Researcher: The target is a DUF3887 domain-containing protein from Mycobacteriaceae. The site spans a helical face and a neighbouring strand, and the binder is a nanobody, numbered sequentially.

Target sequence: MLPDQVALATLDEIVRGDYPAAAADFNPTMQSLLPTQALQQSWDLYQQVFGAYQSHGVPENIQRGDVTVVNVPLQMTRRPGQFRLSVQPDGTVASLTFLKEGVPVP

Starting nanobody: QVQLVETGGGLVQAGGSLRLSCATSGFPEIIDNQGWYRQAPGKERELVASITRSGSTNYADSVKGRFTISRDNAKNTISLEMNSLKPDDTAVYYCNIRYLLFPDFENWGQGTQVTVSS

Predicted complex (target, then binder):
Amino acid sequence: MLPDQVALATLDEIVRGDYPAAAADFNPTMQSLLPTQALQQSWDLYQQVFGAYQSHGVPENIQRGDVTVVNVPLQMTRRPGQFRLSVQPDGTVASLTFLKEGVPVP
Amino acid sequence: QVQLVETGGGLVQAGGSLRLSCATSGFPEIIDNQGWYRQAPGKERELVASITRSGSTNYADSVKGRFTISRDNAKNTISLEMNSLKPDDTAVYYCNIRYLLFPDFENWGQGTQVTVSS
Repeated sequence: MLPDQVALATLDEIVRGDYPAAAADFNPTMQSLLPTQALQQSWDLYQQVFGAYQSHGVPENIQRGDVTVVNVPLQMTRRPGQFRLSVQPDGTVASLTFLKEGVPVP
Repeated sequence: QVQLVETGGGLVQAGGSLRLSCATSGFPEIIDNQGWYRQAPGKERELVASITRSGSTNYADSVKGRFTISRDNAKNTISLEMNSLKPDDTAVYYCNIRYLLFPDFENWGQGTQVTVSS
């Protein structure tokens, strides 16, 4: 599955509240760090700050070594944001963050 | 929206003690790091003490052995026990929380004044 397809599927699962499905592609490190309740609380906090989710824009892929970083623009009721996912060559998720609009990839 | 409230500041003589407290709300599964920072007039805000998700502590060299950070998860509070206070400890003290998965969100309190007289 292409990195942007992984990112959009993960976002859709988060938005639907299916956090076990959203975490299914996490690599082992991510699985141990982020029980599904932590993913739920992160999304809840993000929406408390940015407003309710409305829609997403077109994913942007940025290559960093072997890892593909995917940025997905988010339209939220109070201000826009981004959903950022790092995808390893084996298709697993190495990182996931909710961000302000315009935060550069390091 | 999400706010932190610091209490326990005040005026104290050199050599004295104070205990700062910071009440936090919600989202316990995603607290990554909690800490105390201070800012003296004309200086940049600096780390005083922090406590990680696992409970490891870190202290500025200037406060080691005198200050102790602690956390009470049942009350969702962190505290800073300050002993052997010096005039150089005079500053506004701020509570800070960082969260997993939301790294560019900085959650700061309004601060509490600590003044140490000689």

Modeller: Every structure and effect on binding here is computed, not measured. The binder's CDR1 loop lies along target Q37 to Q48, while CDR3 reaches both that helical face and the strand from target L96 to K100. Each candidate is compared with the template, the best design so far.

Researcher: Binder I30 touches target A38, Q41, S42 and L45. Is binding predicted to be better with I30L?

Modeller: No, worse. Leucine misses target L45, and binder F27 and E29 also lose contacts. Moving the side chain's branch point probably unsettles CDR1's fit.

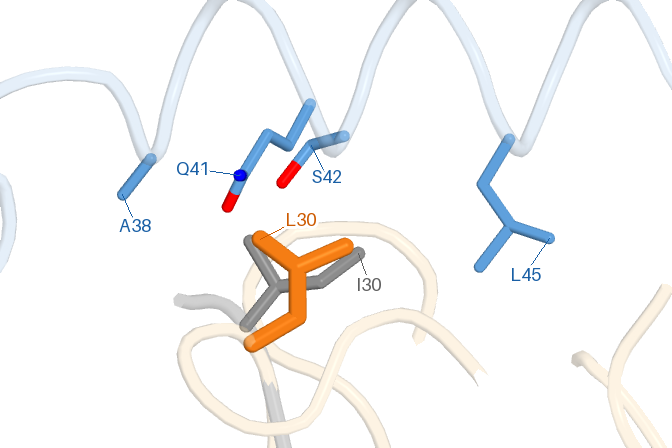
I30L, with the old side chain gray, the new one orange, and target A38, Q41, S42 and L45 blue. Only one of the repeated predictions is pictured each time, with dashes for its possible hydrogen bonds; the text follows the consensus of the predictions, so the two can differ.

Researcher: Binder F27 lies against target Q41, D44, L45 and Q48, and E29 against target Q37, A38 and Q41. Binder Y99 meets target L45, while L100's backbone hydrogen-bonds to target S42. Are F27L, E29V, Y99H and L100T together likely to make it stickier?

Modeller: No, it is predicted to be far less sticky. Binder L27 has no lasting contact, and the other new residues only graze the target. Shrinking two aromatic side chains may uncover the helix, though no replacement is isolated.

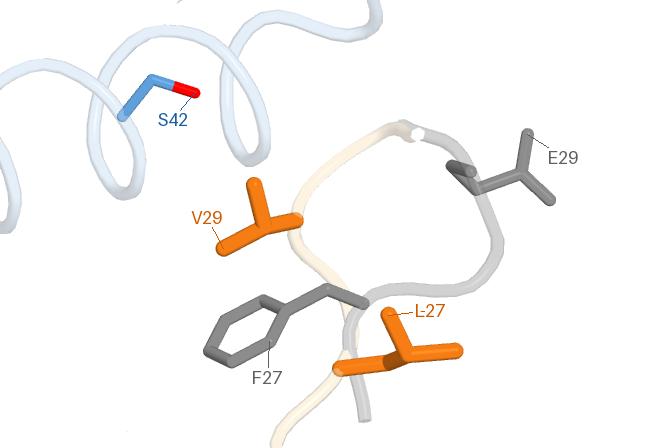
F27L and E29V, with target S42.

Researcher: Binder L101 contacts target L34, L39, S42 and L96 and pairs backbones with target F98. Binder D104 meets target L99 and K100, and F105 covers target L45 and V49. Is a candidate with I30L, L101F, D104G and F105L expected to bind worse?

Modeller: Yes, much worse. Binder F101 touches more residues and keeps the backbone bond, but G104 disengages, L105 misses target V49, and CDR1 loosens. Those losses may outweigh anything the ring adds.

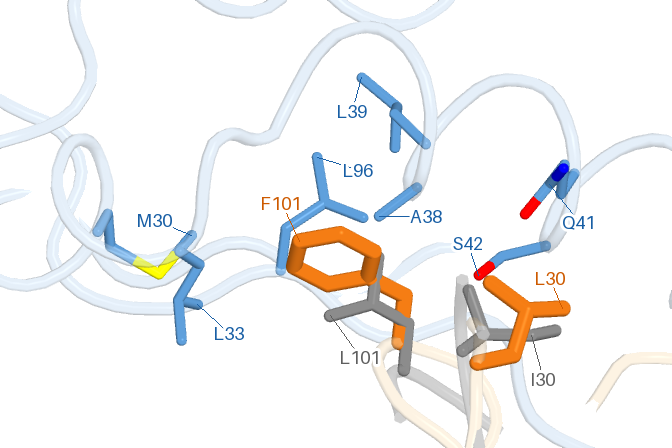
L101F and I30L, with target L33, A38, L39, Q41, S42 and L96.

Researcher: Besides touching the helix, binder E29 hydrogen-bonds through its backbone to target Q41. Should E29D be considered a gain-of-binding replacement?

Modeller: No, it is predicted to be neutral, so the template stays. Aspartate adds a hydrogen bond to target Q41 but leaves A38, perhaps an even trade.

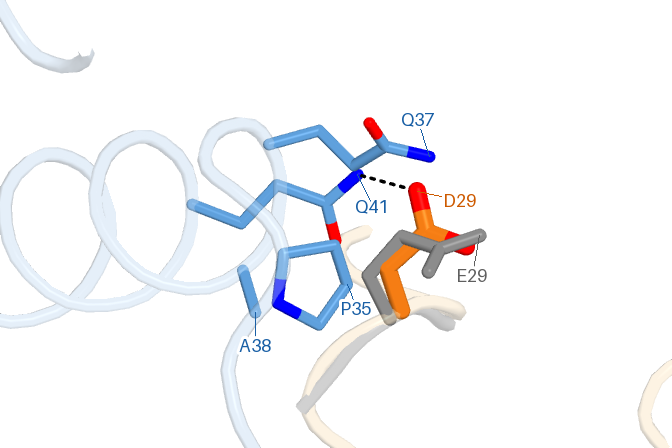
E29D, with target P35, Q37, A38 and Q41.

Researcher: Assume Y99W is introduced, replacing the tyrosine against target L45. Is binding predicted to drop?

Modeller: No, it is predicted to rise, and this candidate becomes the template. Tryptophan still meets target L45, while binder D104 loses target L99. The contacts don't explain the gain, though a broader ring may bury L45 better.

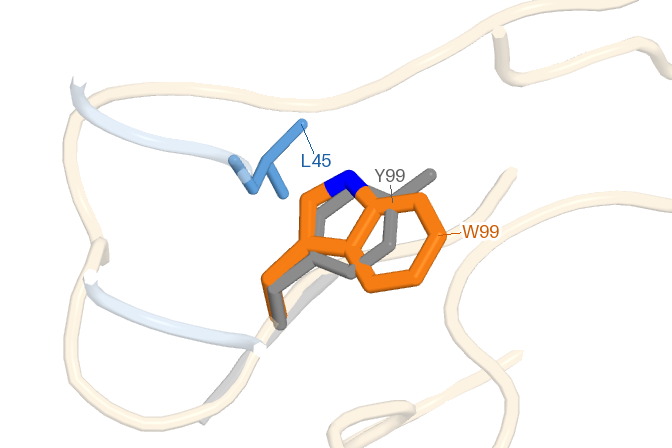
Y99W, with target L45.

Researcher: Binder P103 rests on target T97 and L99. Does the nanobody bind better with P103I?

Modeller: No, the prediction is far worse, with no reliable placement on the target. Proline restricts the backbone and may hold CDR3 in the shape this strand needs.

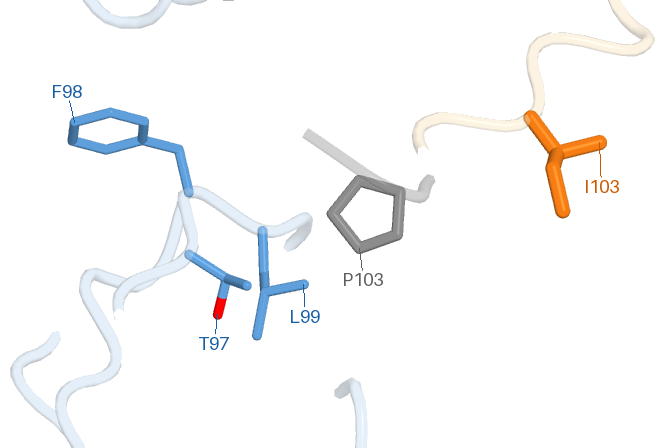
P103I, with target T97, F98 and L99.

Researcher: Binder F27 and E29 face the helix, and L101 and P103 meet the strand. Are F27Q, E29Q, L101P and P103L likely to make it stickier?

Modeller: No, far less sticky by prediction, and the pose is uncertain. Proline at binder 101 lacks a backbone amide hydrogen and could disrupt pairing with target F98, but the other replacements may matter too.

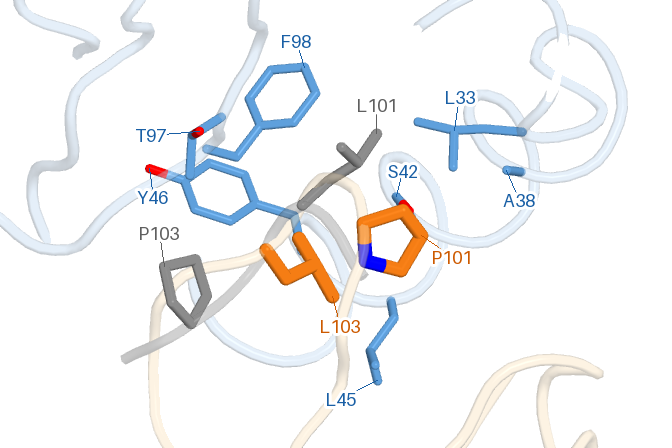
L101P and P103L, with target S42, L45, Y46, T97 and F98.

Researcher: Binder P28 just brushes target Q41, between the helix contacts of F27 and I30, while L101 bridges helix and strand. Is a candidate with F27V, P28W, I30F and L101Y going to bind worse?

Modeller: Yes, computed binding is far worse, and no dependable complex emerges. The new rings might crowd the helix, but there are no contacts to confirm that.

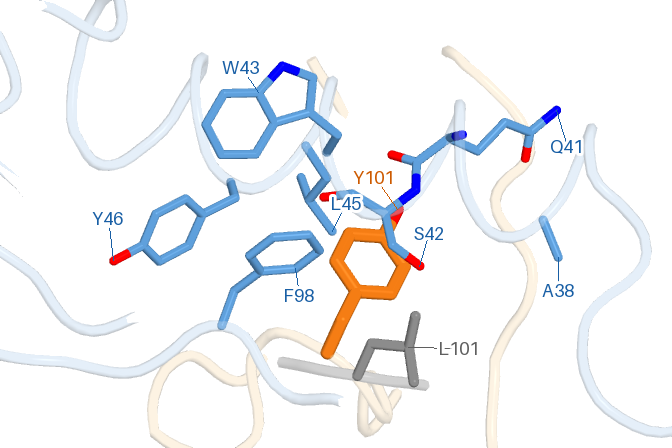
L101Y, with target A38, S42, W43, Y46 and F98.

Researcher: Binder L100 makes that backbone bond to target S42. Does L100M count as a gain in binding?

Modeller: No, modelled binding is about level, and leucine stays. Methionine touches target L34 while the S42 bond disappears, changes that may cancel.

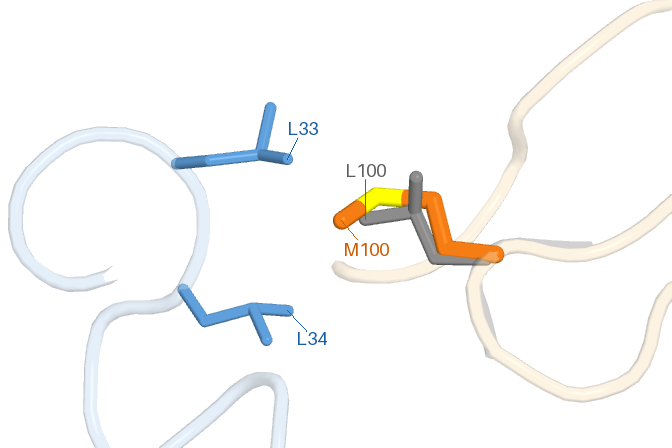
L100M, with target L33 and L34.

Researcher: Binder F102 nestles among target L45, Y46, V49 and F50. Binder I30 and L101 share target S42, and F105 meets target V49. Assume I30K, L101H, F102Y and F105I are introduced. Is binding predicted to drop?

Modeller: Yes, sharply, with no trustworthy pose. Burying charged or polar groups without partners is costly, a plausible cause that cannot be pinned on one replacement.

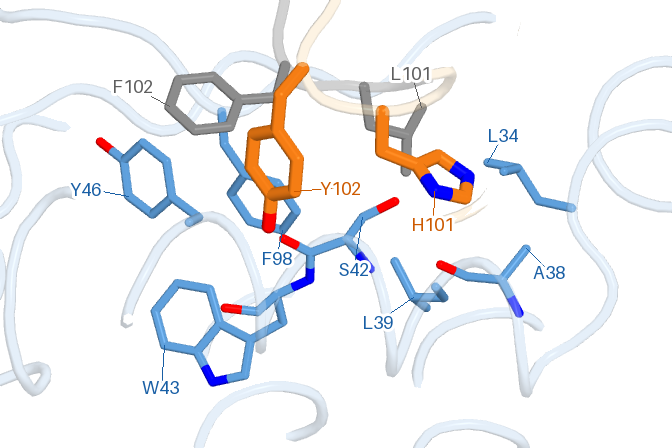
F102Y and L101H, with target L34, S42, Y46 and F98.

Researcher: Binder F27 and F105 cover the helix, while L101 and D104 hydrogen-bond to the strand. Is binding better with F27K, L101M, D104G and F105L?

Modeller: No, it is predicted to be far worse. Methionine keeps most of leucine's contacts, but lysine retains only target Q41, glycine loses target K100, and binder L105 merely skims target V49. Support probably weakens on both sides of the site.

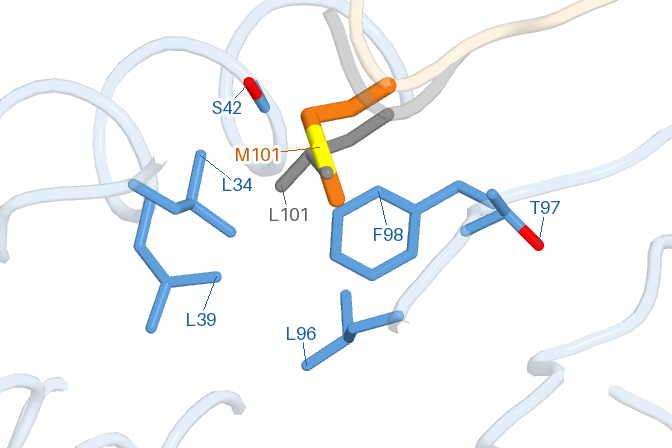
L101M, with target L34, S42, L96 and F98.

Researcher: Binder I30 sits against the helix from target A38 to L45. Is I30F alone likely to make it stickier?

Modeller: No, it is expected to be much less sticky. The ring reaches only target A38 and Q41, and binder F27 shifts toward target Q37, leaving D44, L45 and Q48. The extra bulk seems to displace CDR1.

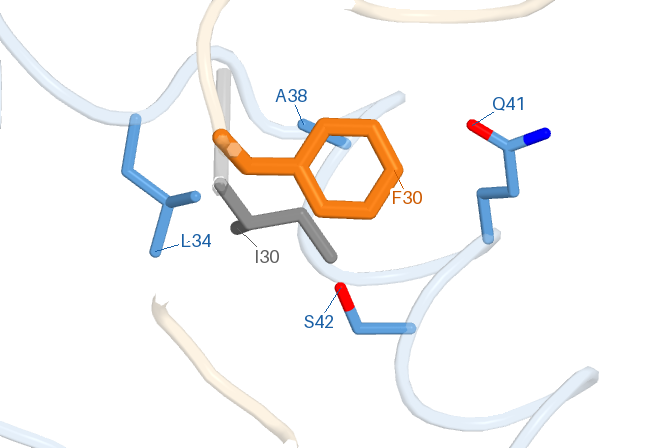
I30F, with target L34, A38, Q41 and S42.

Researcher: Binder R53, in CDR2, hardly reaches target L33. Is the R53L candidate going to bind worse?

Modeller: Yes, far worse in the prediction. Leucine settles against target L33, but binder F27 loses target Q41, D44 and Q48. A new hydrophobic contact at the edge may tilt the binder away from a better fit.

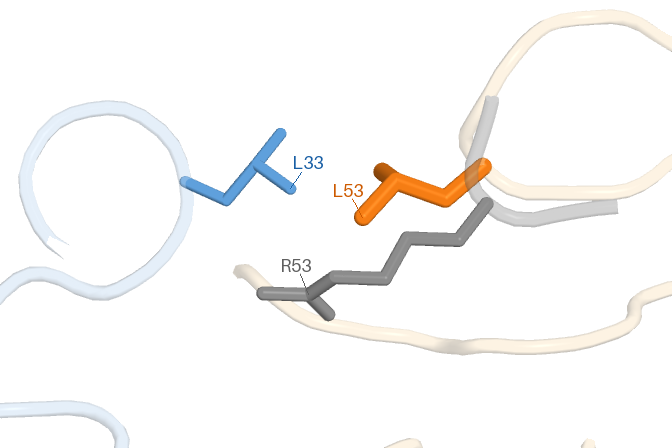
R53L, with target L33.

Researcher: Binder E29 touches target Q37, A38 and Q41, and L101 touches target L34, S42, L96 and F98. Binder F105 meets target V49, while E106 has no stable contact. Should E29N, L101A, F105Y and E106S together be considered a gain?

Modeller: Yes, predicted binding improves, and all four enter the template. Asparagine adds hydrogen bonds to target Q37 and Q41. Alanine keeps target L34 and the F98 backbone bond, tyrosine keeps V49, and serine stays clear. Binder D104 also regains target L99. An amide both donates and accepts hydrogen bonds, which may suit the glutamines, but no single replacement can take the credit.

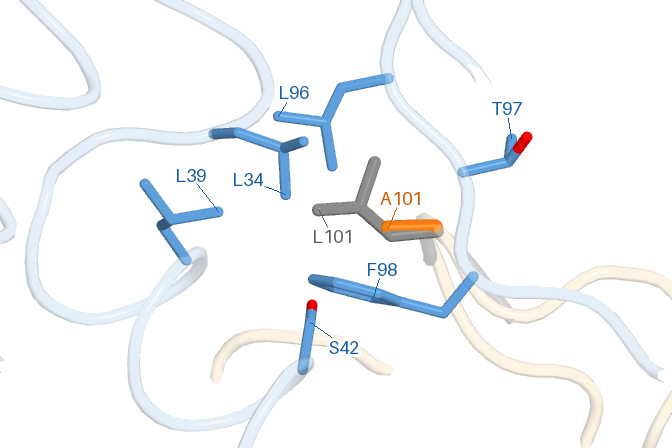
L101A, with target L34, S42, L96 and F98.

Researcher: Assume F102L removes the ring among target L45, Y46, V49 and F50. Is binding predicted to drop?

Modeller: Yes, steeply, and the binder has no convincing placement. Leucine is hydrophobic but probably lacks the size and flat face this patch needs.

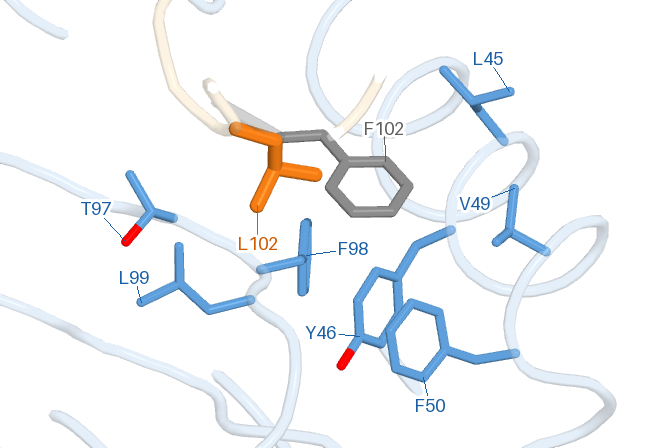
F102L, with target L45, Y46, V49 and F50.

Researcher: Binder N29 bonds to the target glutamines, while binder R53, A101 and Y105 lie by target L33, L34 and V49, respectively. Is binding better with N29L, R53Y, A101V and Y105F?

Modeller: No, it is predicted to be far worse, with a pose too uncertain to read. Leucine cannot make asparagine's side-chain hydrogen bonds, which is one possible cause among several.

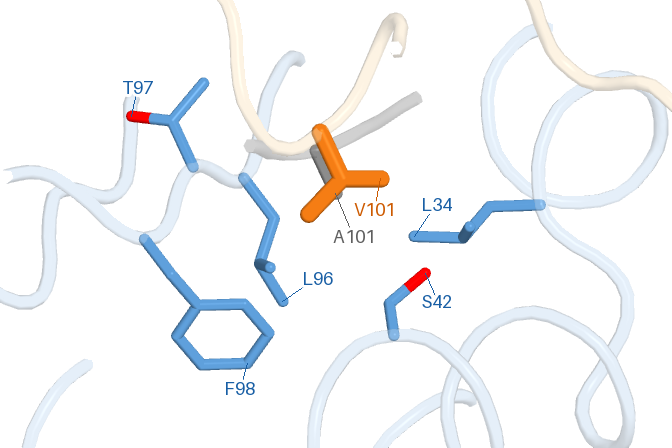
A101V, with target L34, S42, L96 and F98.

Researcher: Which design is best overall?

Modeller: The one carrying E29N, Y99W, L101A, F105Y and E106S. It is predicted to bind better than the start, with a confidently modelled interface.

Final sequence: QVQLVETGGGLVQAGGSLRLSCATSGFPNIIDNQGWYRQAPGKERELVASITRSGSTNYADSVKGRFTISRDNAKNTISLEMNSLKPDDTAVYYCNIRWLAFPDYSNWGQGTQVTVSS

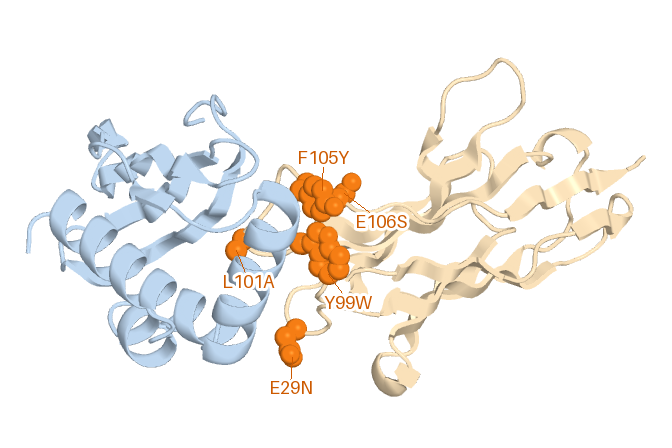
The final complex, with the target pale blue, the binder pale orange, and side chains that differ from the start as orange spheres.

Researcher: What does this target want from a binder?

Modeller: The predictions favor closely fitted hydrophobic side chains around target L45: phenylalanine at binder 102, isoleucine at 30 and tryptophan at 99, each supported by single replacements. Binder F27 and an aromatic at 105 extend that cover to target Q48 and V49, though they change only in combinations. A short polar residue at binder 29 appears to suit target Q37 and Q41.

Along the strand, the predictions favor binder P103, D104 bonding to target K100, and a backbone bond from binder 101 to target F98, for which alanine suffices in the best design. They argue against leucine or phenylalanine at binder 30, losing the ring at 102 or the proline at 103, and adding edge contacts, as R53L does, at the expense of F27's hold on the helix.